Shaping a nanobody against acyl carrier protein

The target is an acyl carrier protein, a type of small protein that holds growing acyl chains during biosynthesis. The site considered here combines its N-terminal stretch with loops and helix edges from later in the chain.

The target sequence is: MSETDVVVSPAEIPDLVCTLVRLVAPQKVDKVTPDLRLIGDLGFHSLALAELGFTIEDLFKLEAMTPEVAMSLERVEDIVRLIGGHVEDGSISLPDTFEVNSICARYGASWPAQG

The starting binder, a nanobody, is: QVQLQESGGGLVQPGGSLRLSCAASGSTSSILSMGWYRQAPGKQREQVATIFRGGRTNYADSVKGRFTISRDNAKNTVYLQMNSLKPEDTAVYYCNAYHRAPGDIRLRSWGQGTQVTVSS

Co-folded model of the target and the binder:
């Protein structure tokens, strides 16, 4: 019996990324928007950046989130753009809701947040 | 539609090797990546290995250095070479394909699974 799942759509990536950033961010804010700075607005230090990078690599099956790449990212939207580029060239696997919520559960959360 | 047929599972002693195969058919030009997930009783399904259309690979940390994913494009088949097997590798192994569908929808299709058992 073949089984087929619908996965996170490309259009949902900005919301997913903002959610992940909010969960990992040292500075807790009610809403993360793509224009916020990872360090200046959200308080990311090297350990938190590493945690965010690992989370993104694990979830999206990326191995390109090296410390050098992670340090070049200034704002949340830079992460969205990075992931979007990989979606366009087919070098990324988008997660299903189960995979996303396995990550979110570590922080006591779910996605979509109103779920 | 994409259909997947796994083969190659079985019983093996610790330290042994197995090679899993997964043949894809149907709308194979829509496939962006293929790979393997596994699920042990009472545990969450976890990614094991993925190979993307361009040849890039990705592995779970627990299998790096022991497992190798490869592809034969002419046969639309991916392989998982599993070496140095451990009891904790015991699981049902599922082939999957990540692919496009009409309307910019992304889908993941699964095979039926093949049992791998590593026991002394």
């Amino acid at each position: 019996m073949s089984e087929t799942d619908v996965v996170v759509s490309p259009a949902e990536i900005p919301d997913l990324v903002c959610t992940l950033v909010r969960l990992v961010a040292p500075q807790k804010v009610d809403k993360v928007t793509p224009d916020l700075r990872l360090i200046g607005d959200l308080g990311f230090h090297s350990l938190a950046l590493a945690e965010l990078g690992f989370t993104i690599e694990d979830l999206f099956k990326l191995e390109a989130m090296t410390p050098e790449v992670a340090m070049s990212l200034e704002r949340v939207e830079d992460i969205v753009r990075l992931i979007g580029g990989h979606v366009e060239d087919g070098s990324i696997s988008l997660p299903d809701t189960f995979e996303v919520n396995s990550i979110c559960a570590r922080y006591g959360a779910s996605w979509p947040a109103q779920g | 539609q994409v259909q997947l047929q796994e083969s190659g599972g079985g019983l093996v002693q610790p330290g042994g090797s197995l090679r899993l195969s997964c043949a894809a058919s149907g709308s194979t030009s829509s496939i962006l990546s293929m790979g393997w997930y596994r699920q042990a009783p009472g545990k969450q399904r976890e990614q094991v290995a993925t190979i993307f259309r361009g040849g890039r690979t990705n592995y779970a940390d627990s299998v790096k250095g022991r497992f190798t994913i490869s592809r034969d494009n002419a046969k639309n088949t991916v392989y998982l070479q599993m070496n140095s097997l451990k009891p904790e590798d015991t699981a049902v192994y599922y082939c999957n394909a990540y692919h496009r569908a009409p309307g910019d929808i992304r889908l993941r299709s699964w095979g039926q699974g093949t049992q791998v058992t590593v026991s002394s």

Residues are numbered sequentially along each chain, without an antibody numbering scheme. All structures and binding effects here are computed, and none is measured in a laboratory. Every mutation is in the binder, and each variant is compared with the template, meaning the best design so far.

What does R106K/S109K do in CDR3? It is predicted to diminish binding. In the template, Arg106 makes a backbone hydrogen bond with the target's Val7 and rests against Val7 and Pro10, while Ser109 hydrogen-bonds to the target's Thr4. The variant cannot be placed reliably, so its contacts are unknown.

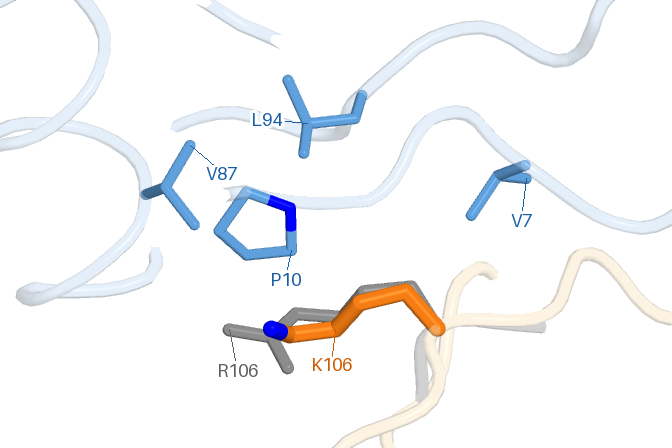
R106K near the target's Val7 and Pro10, with the old side chain gray, the new one orange and target residues blue. Each close-up shows one of several predicted models, with close polar atoms joined by dashes; a bond that most other predictions lack is treated as absent in the text.

And R106K alone? This too is predicted to diminish binding, again without a dependable pose. Lysine keeps the positive charge, so charge is apparently not enough. Arginine's longer reach and flat guanidinium group may fit the target's Val7 and Pro10 better.

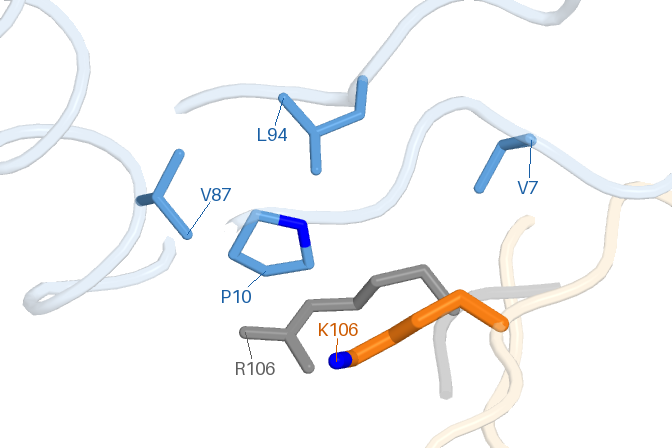
R106K beside the target's Val7, Pro10, Val87 and Leu94.

How does F52T/Y98N fare? The pair is predicted to boost binding and becomes the template. In CDR2, Phe52 covered the target's Ser91, Ile92 and Ser93, whereas threonine reaches only Ser91. In CDR3, Tyr98 lay against the target's Ser93 and Leu94, whereas asparagine just grazes Ile92. Although the binder's Arg108 gains a salt bridge to the target's Asp5, other contacts vanish, so the gain has no clear explanation.

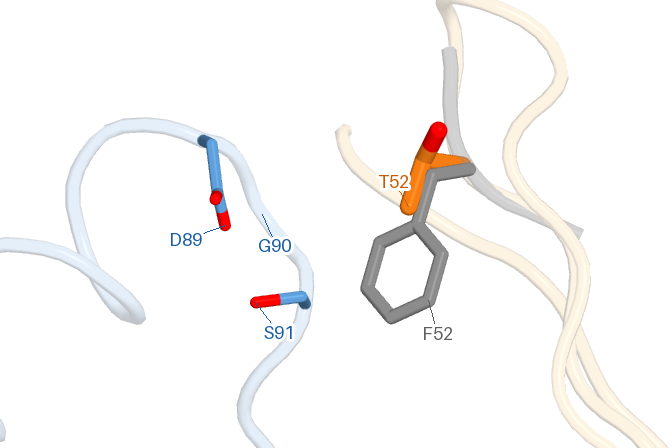
F52T near the target's Asp89, Gly90 and Ser91, with the old binder overlaid on the new pose.

What about L107V/R108I? Binding is predicted to diminish sharply, and no trustworthy pose emerges. Leu107 sat against the target's Thr4 and Val6, and Arg108 formed salt bridges with its Asp5, Asp96 and Glu99. Valine is shorter and isoleucine cannot pair with acids, so either could contribute.

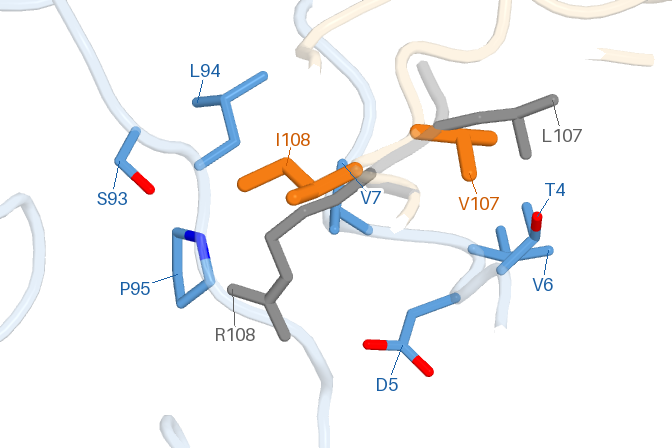
L107V/R108I on the template's pose, near the target's Thr4, Asp5, Val6 and Val7.

What happens with the reversion T52F? It is predicted to boost binding greatly and is carried forward. The ring again spans the target's Ser91 to Ser93, probably covering this loop better than threonine can. The binder's Tyr37 and Gln47 also regain their contacts with the target's Glu99 and Lys61. Only Y98N now separates this design from the start, so that mutation accounts for the net improvement.

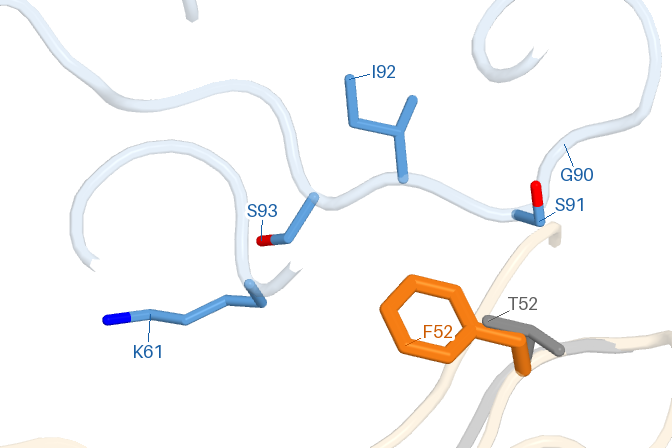
T52F beside the target's Lys61 and Ser91 to Ser93, with the old binder overlaid on the new pose.

How does CDR2 respond to F52I/R56G? The model predicts greatly diminished binding and finds no settled pose. The variant gives up both the ring and Arg56, which hydrogen-bonded to the backbone of the target's Lys61 and Ser91. Glycine has no side chain to bridge those loops.

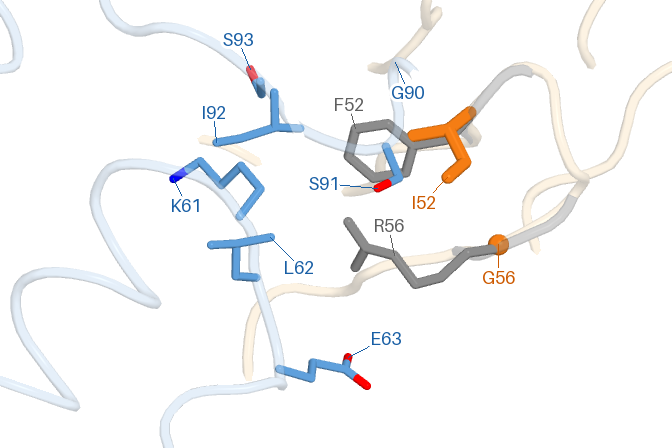
F52I/R56G on the template's pose, near the target's Lys61, Glu63 and Ser91 to Ser93.

What comes of L32S/N98V? These mutations are predicted to boost binding, and both enter the template. Position 32, in CDR1, hardly meets the target with either residue. Val98 trades asparagine's hydrogen bond to the target's Ser93 for packing against Val7 and Ser93, and the binder's Ser33 now supplies a hydrogen bond to Ser93. A compact nonpolar group plausibly suits the spot beside Val7, though neither mutation is tested alone.

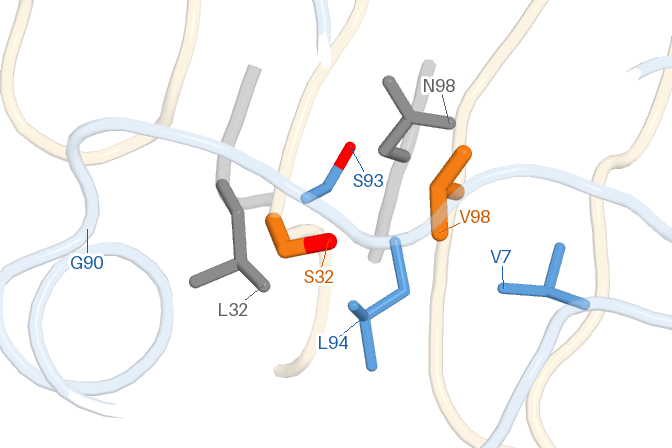
L32S/N98V with the target's Val7, Gly90, Ser93 and Leu94.

What is the effect of T50E/G54R in CDR2? A large drop in binding is predicted. Thr50 only brushed the target's Lys61, and glutamate gains a hydrogen bond to its Ser93. However, Gly54's backbone hydrogen bond with the target's Gly90 disappears, Arg54 finds no lasting partner, and the binder's Tyr37 and Phe52 lose hold of Lys61. The larger side chains may push CDR2 out of position.

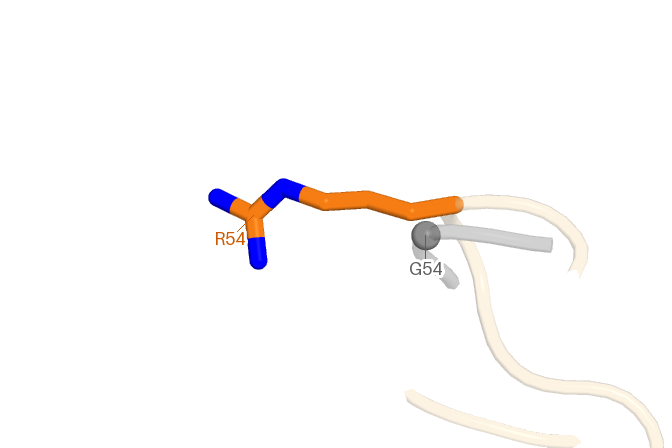
G54R with the old binder overlaid on the new pose and no target residue close enough to draw.

Where does R108I/S109H lead? It is predicted to diminish binding severely, leaving the pose uncertain. Ser109 made little contact in this template, but Arg108 paired with the target's Asp96 and Glu99. Losing that positive charge is the likelier cause, though histidine's bulk could also matter.

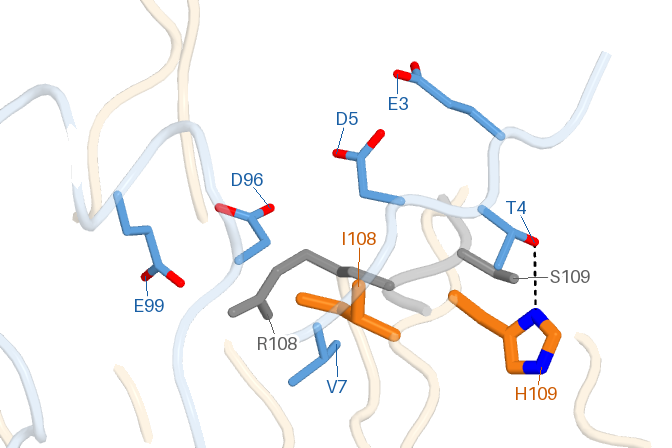
R108I/S109H near the target's Glu3, Thr4, Asp5, Asp96 and Glu99.

How about R53Q/R56D in CDR2? Predicted binding is much diminished. Arg53 hydrogen-bonded to the backbone of the target's Val87 and Glu88, while Arg56 reached the backbone of Lys61 and Ser91 and formed a salt bridge with Glu63. Neither replacement keeps a steady contact. Aspartate cannot donate hydrogen bonds to backbone carbonyls, and Glu63 may repel it.

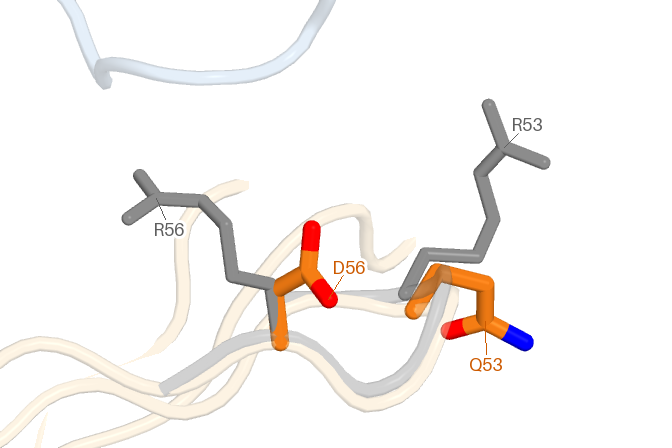
R53Q/R56D with the old binder overlaid on the new pose and no target residue close enough to draw.

What does F52H/R56I bring? It is predicted to diminish binding substantially. His52 still touches the target's Ile92 and Ser93 but loses phenylalanine's contacts with Lys61 and Ser91. Ile56 lies against the target's Gly90 and Ser91, without arginine's hydrogen bonds or salt bridge. Packing alone seems a poor substitute for those polar links.

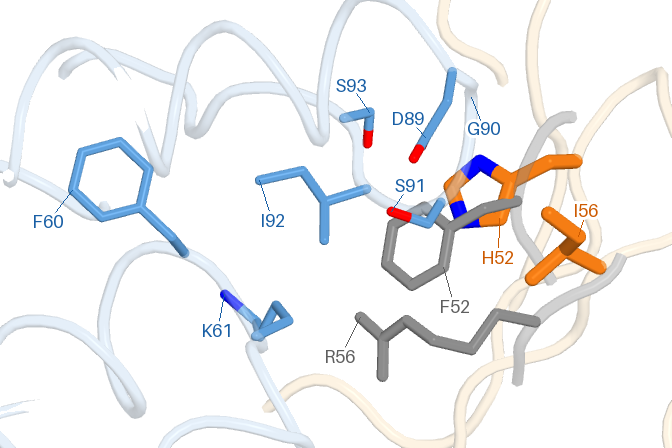
F52H/R56I beside the target's Lys61 and Gly90 to Ser93.

What follows from T50S/R108V? Binding is expected to diminish markedly, and no reliable pose is found. Serine removes just a methyl group from a residue that scarcely meets the target's Lys61. Valine removes the charge facing its Asp96 and Glu99, which looks like the greater loss.

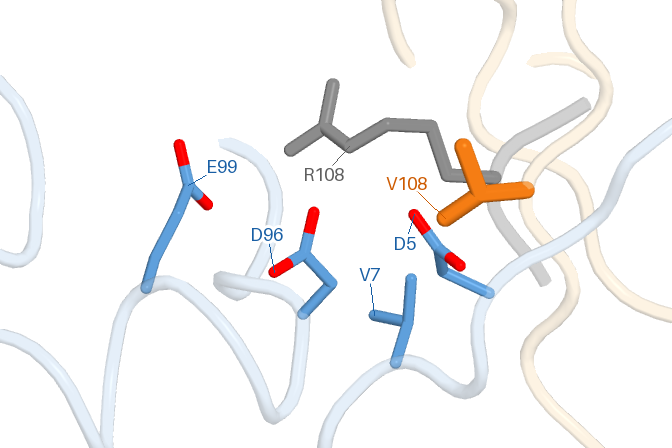
R108V on the template's pose, near the target's Asp5, Val7, Asp96 and Glu99.

How does S32L/R106L compare? The prediction is strongly diminished binding. Leu106 retains the backbone hydrogen bond and packing with the target's Val7 but no longer reaches Pro10. Leu32 makes no steady contact, where serine skimmed the target's Ser93. The binder's Ser33 loses its bond to Ser93, and Tyr37 and Phe52 lose Lys61, suggesting a wider shift.

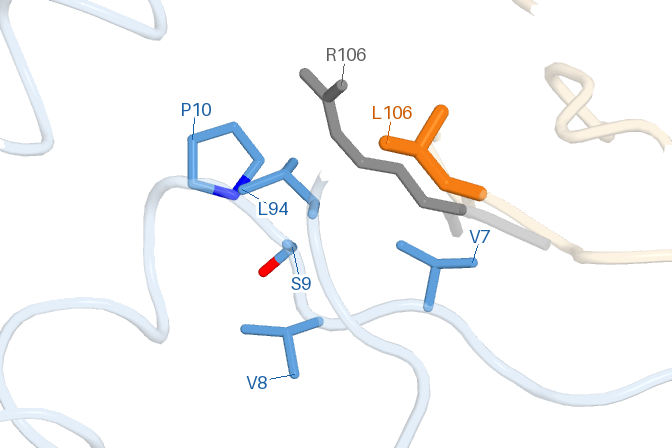
R106L beside the target's Val7, Val8, Ser9 and Pro10.

What do V98T/R108H do together? They are predicted to diminish binding steeply, with no credible pose. Threonine puts a hydroxyl where Val98 met the target's Val7 and Ser93. Histidine is shorter than arginine and mostly uncharged at neutral pH, so it probably cannot maintain the salt bridges to the target's Asp96 and Glu99.

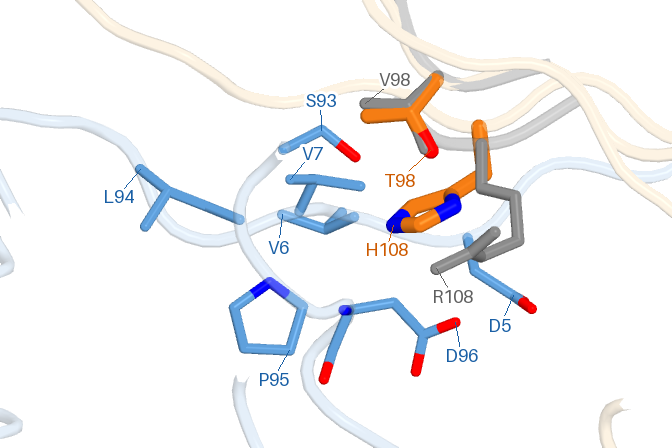
V98T/R108H on the template's pose, near the target's Val7, Ser93 and Asp96.

What results from S32L/G54A? The combination is predicted to boost binding and becomes the template. Ala54 keeps glycine's backbone hydrogen bond with the target's Gly90 and adds packing against it. Leu32, like serine, only grazes the target's Ser93. The added methyl at position 54 is the more plausible source of the gain, though it is not tested alone.

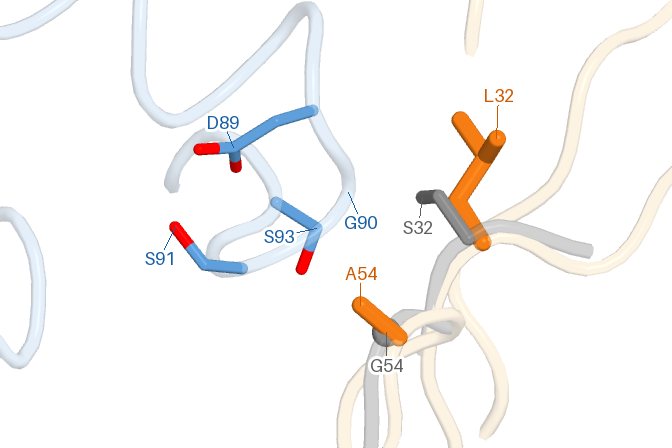
S32L/G54A with the target's Asp89, Gly90, Ser91 and Ser93.

How does L32Y/R106P turn out? It is predicted to diminish binding. Tyr32 stays at the fringe, near the target's Ser93. Pro106 preserves the backbone bond and packing with the target's Val7 but touches Ser9 in place of Pro10. As with leucine, the missing reach to Pro10 may matter.

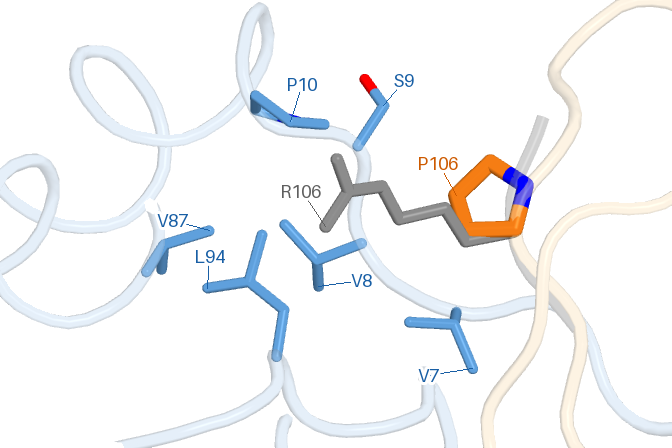
R106P beside the target's Val7, Ser9 and Pro10.

What about R56N/R108Y? Predicted binding diminishes heavily, and the pose is unresolved. Both replacements can form hydrogen bonds, but asparagine may be too short to span the target's Lys61 and Ser91, and tyrosine offers no positive charge to its Asp96 and Glu99.

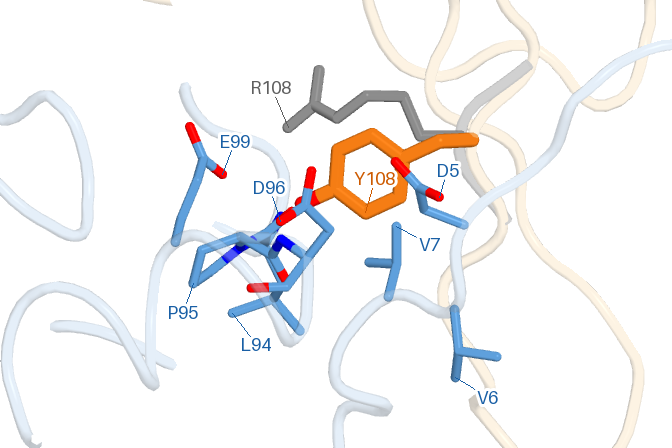
R108Y on the template's pose, near the target's Asp5, Val7, Asp96 and Glu99.

What does R106K/R108H yield? It is predicted to diminish binding greatly, with no firm placement on the target. Lysine at 106 was already unfavorable alone, and histidine likely adds the loss of Arg108's salt bridges to the target's Asp96 and Glu99.

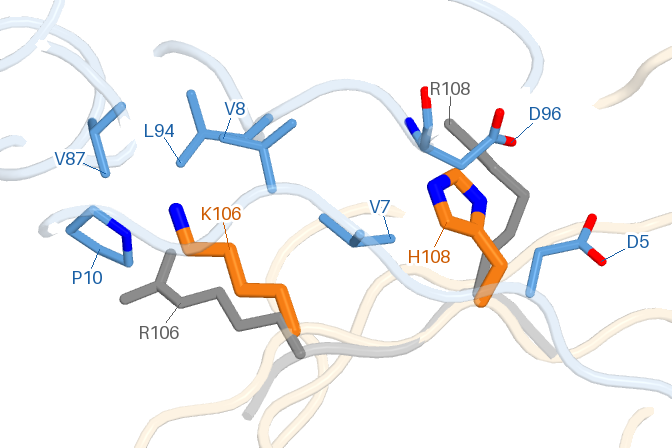
R106K/R108H on the template's pose, near the target's Val7, Pro10 and Asp96.

What happens with S33Y/T57V? Binding is predicted to diminish a great deal. In CDR1, Tyr33 replaces serine's hydrogen bond to the target's Ser93 with packing on Ile92 and Ser93 and a bond to the Leu94 backbone. Position 57, in CDR2, stays marginal beside the target's Glu63. Although CDR3 gains contacts, the binder's Tyr37 and Phe52 lose Lys61, and Ala54 loses its bond to Gly90. The bulky ring may wedge CDR2 away.

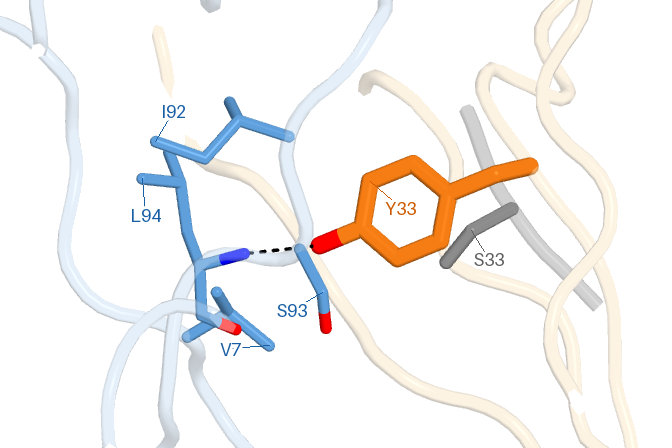
S33Y beside the target's Val7, Ile92, Ser93 and Leu94.

The best design overall is the template produced by S32L/G54A. It differs from the start only by G54A/Y98V, has a confidently modelled interface and is predicted to bind far better.

Its sequence is: QVQLQESGGGLVQPGGSLRLSCAASGSTSSILSMGWYRQAPGKQREQVATIFRAGRTNYADSVKGRFTISRDNAKNTVYLQMNSLKPEDTAVYYCNAVHRAPGDIRLRSWGQGTQVTVSS

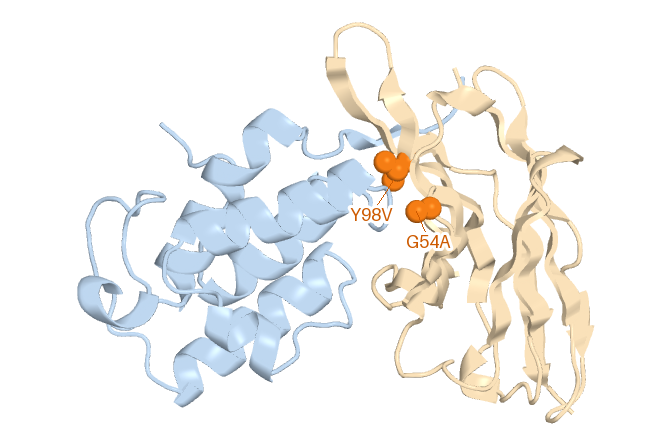
The final complex, with the target pale blue, the binder pale orange and side chains that differ from the start as orange spheres.

For this target, the predictions favor a binder whose CDR3 and adjoining Trp110 pair backbone to backbone with the target's Glu3, Asp5 and Val7. They favor Arg106 reaching the target's Pro10, Leu107 against Val6, and a long, positive Arg108 facing Asp96 and Glu99. Every variant replacing Arg108 fares much worse, although each carries a second mutation. Position 98 appears to suit a compact residue such as valine, beside the target's Val7 and Ser93.

In CDR2, the predictions favor Phe52 across the target's Ser91 to Ser93, a small Ala54 against Gly90, and Arg56 bridging the backbone of Lys61 and Ser91. The binder's Ser33, Tyr37 and Asn58 add hydrogen bonds to the target's Ser93, Glu99 and Glu63, respectively. The changes to avoid are replacing the interface arginines, even with lysine at 106, giving up the phenylalanine at 52, and adding bulk at 33 or 54, where the modelled variants lose contacts with the target's Lys61 and Gly90.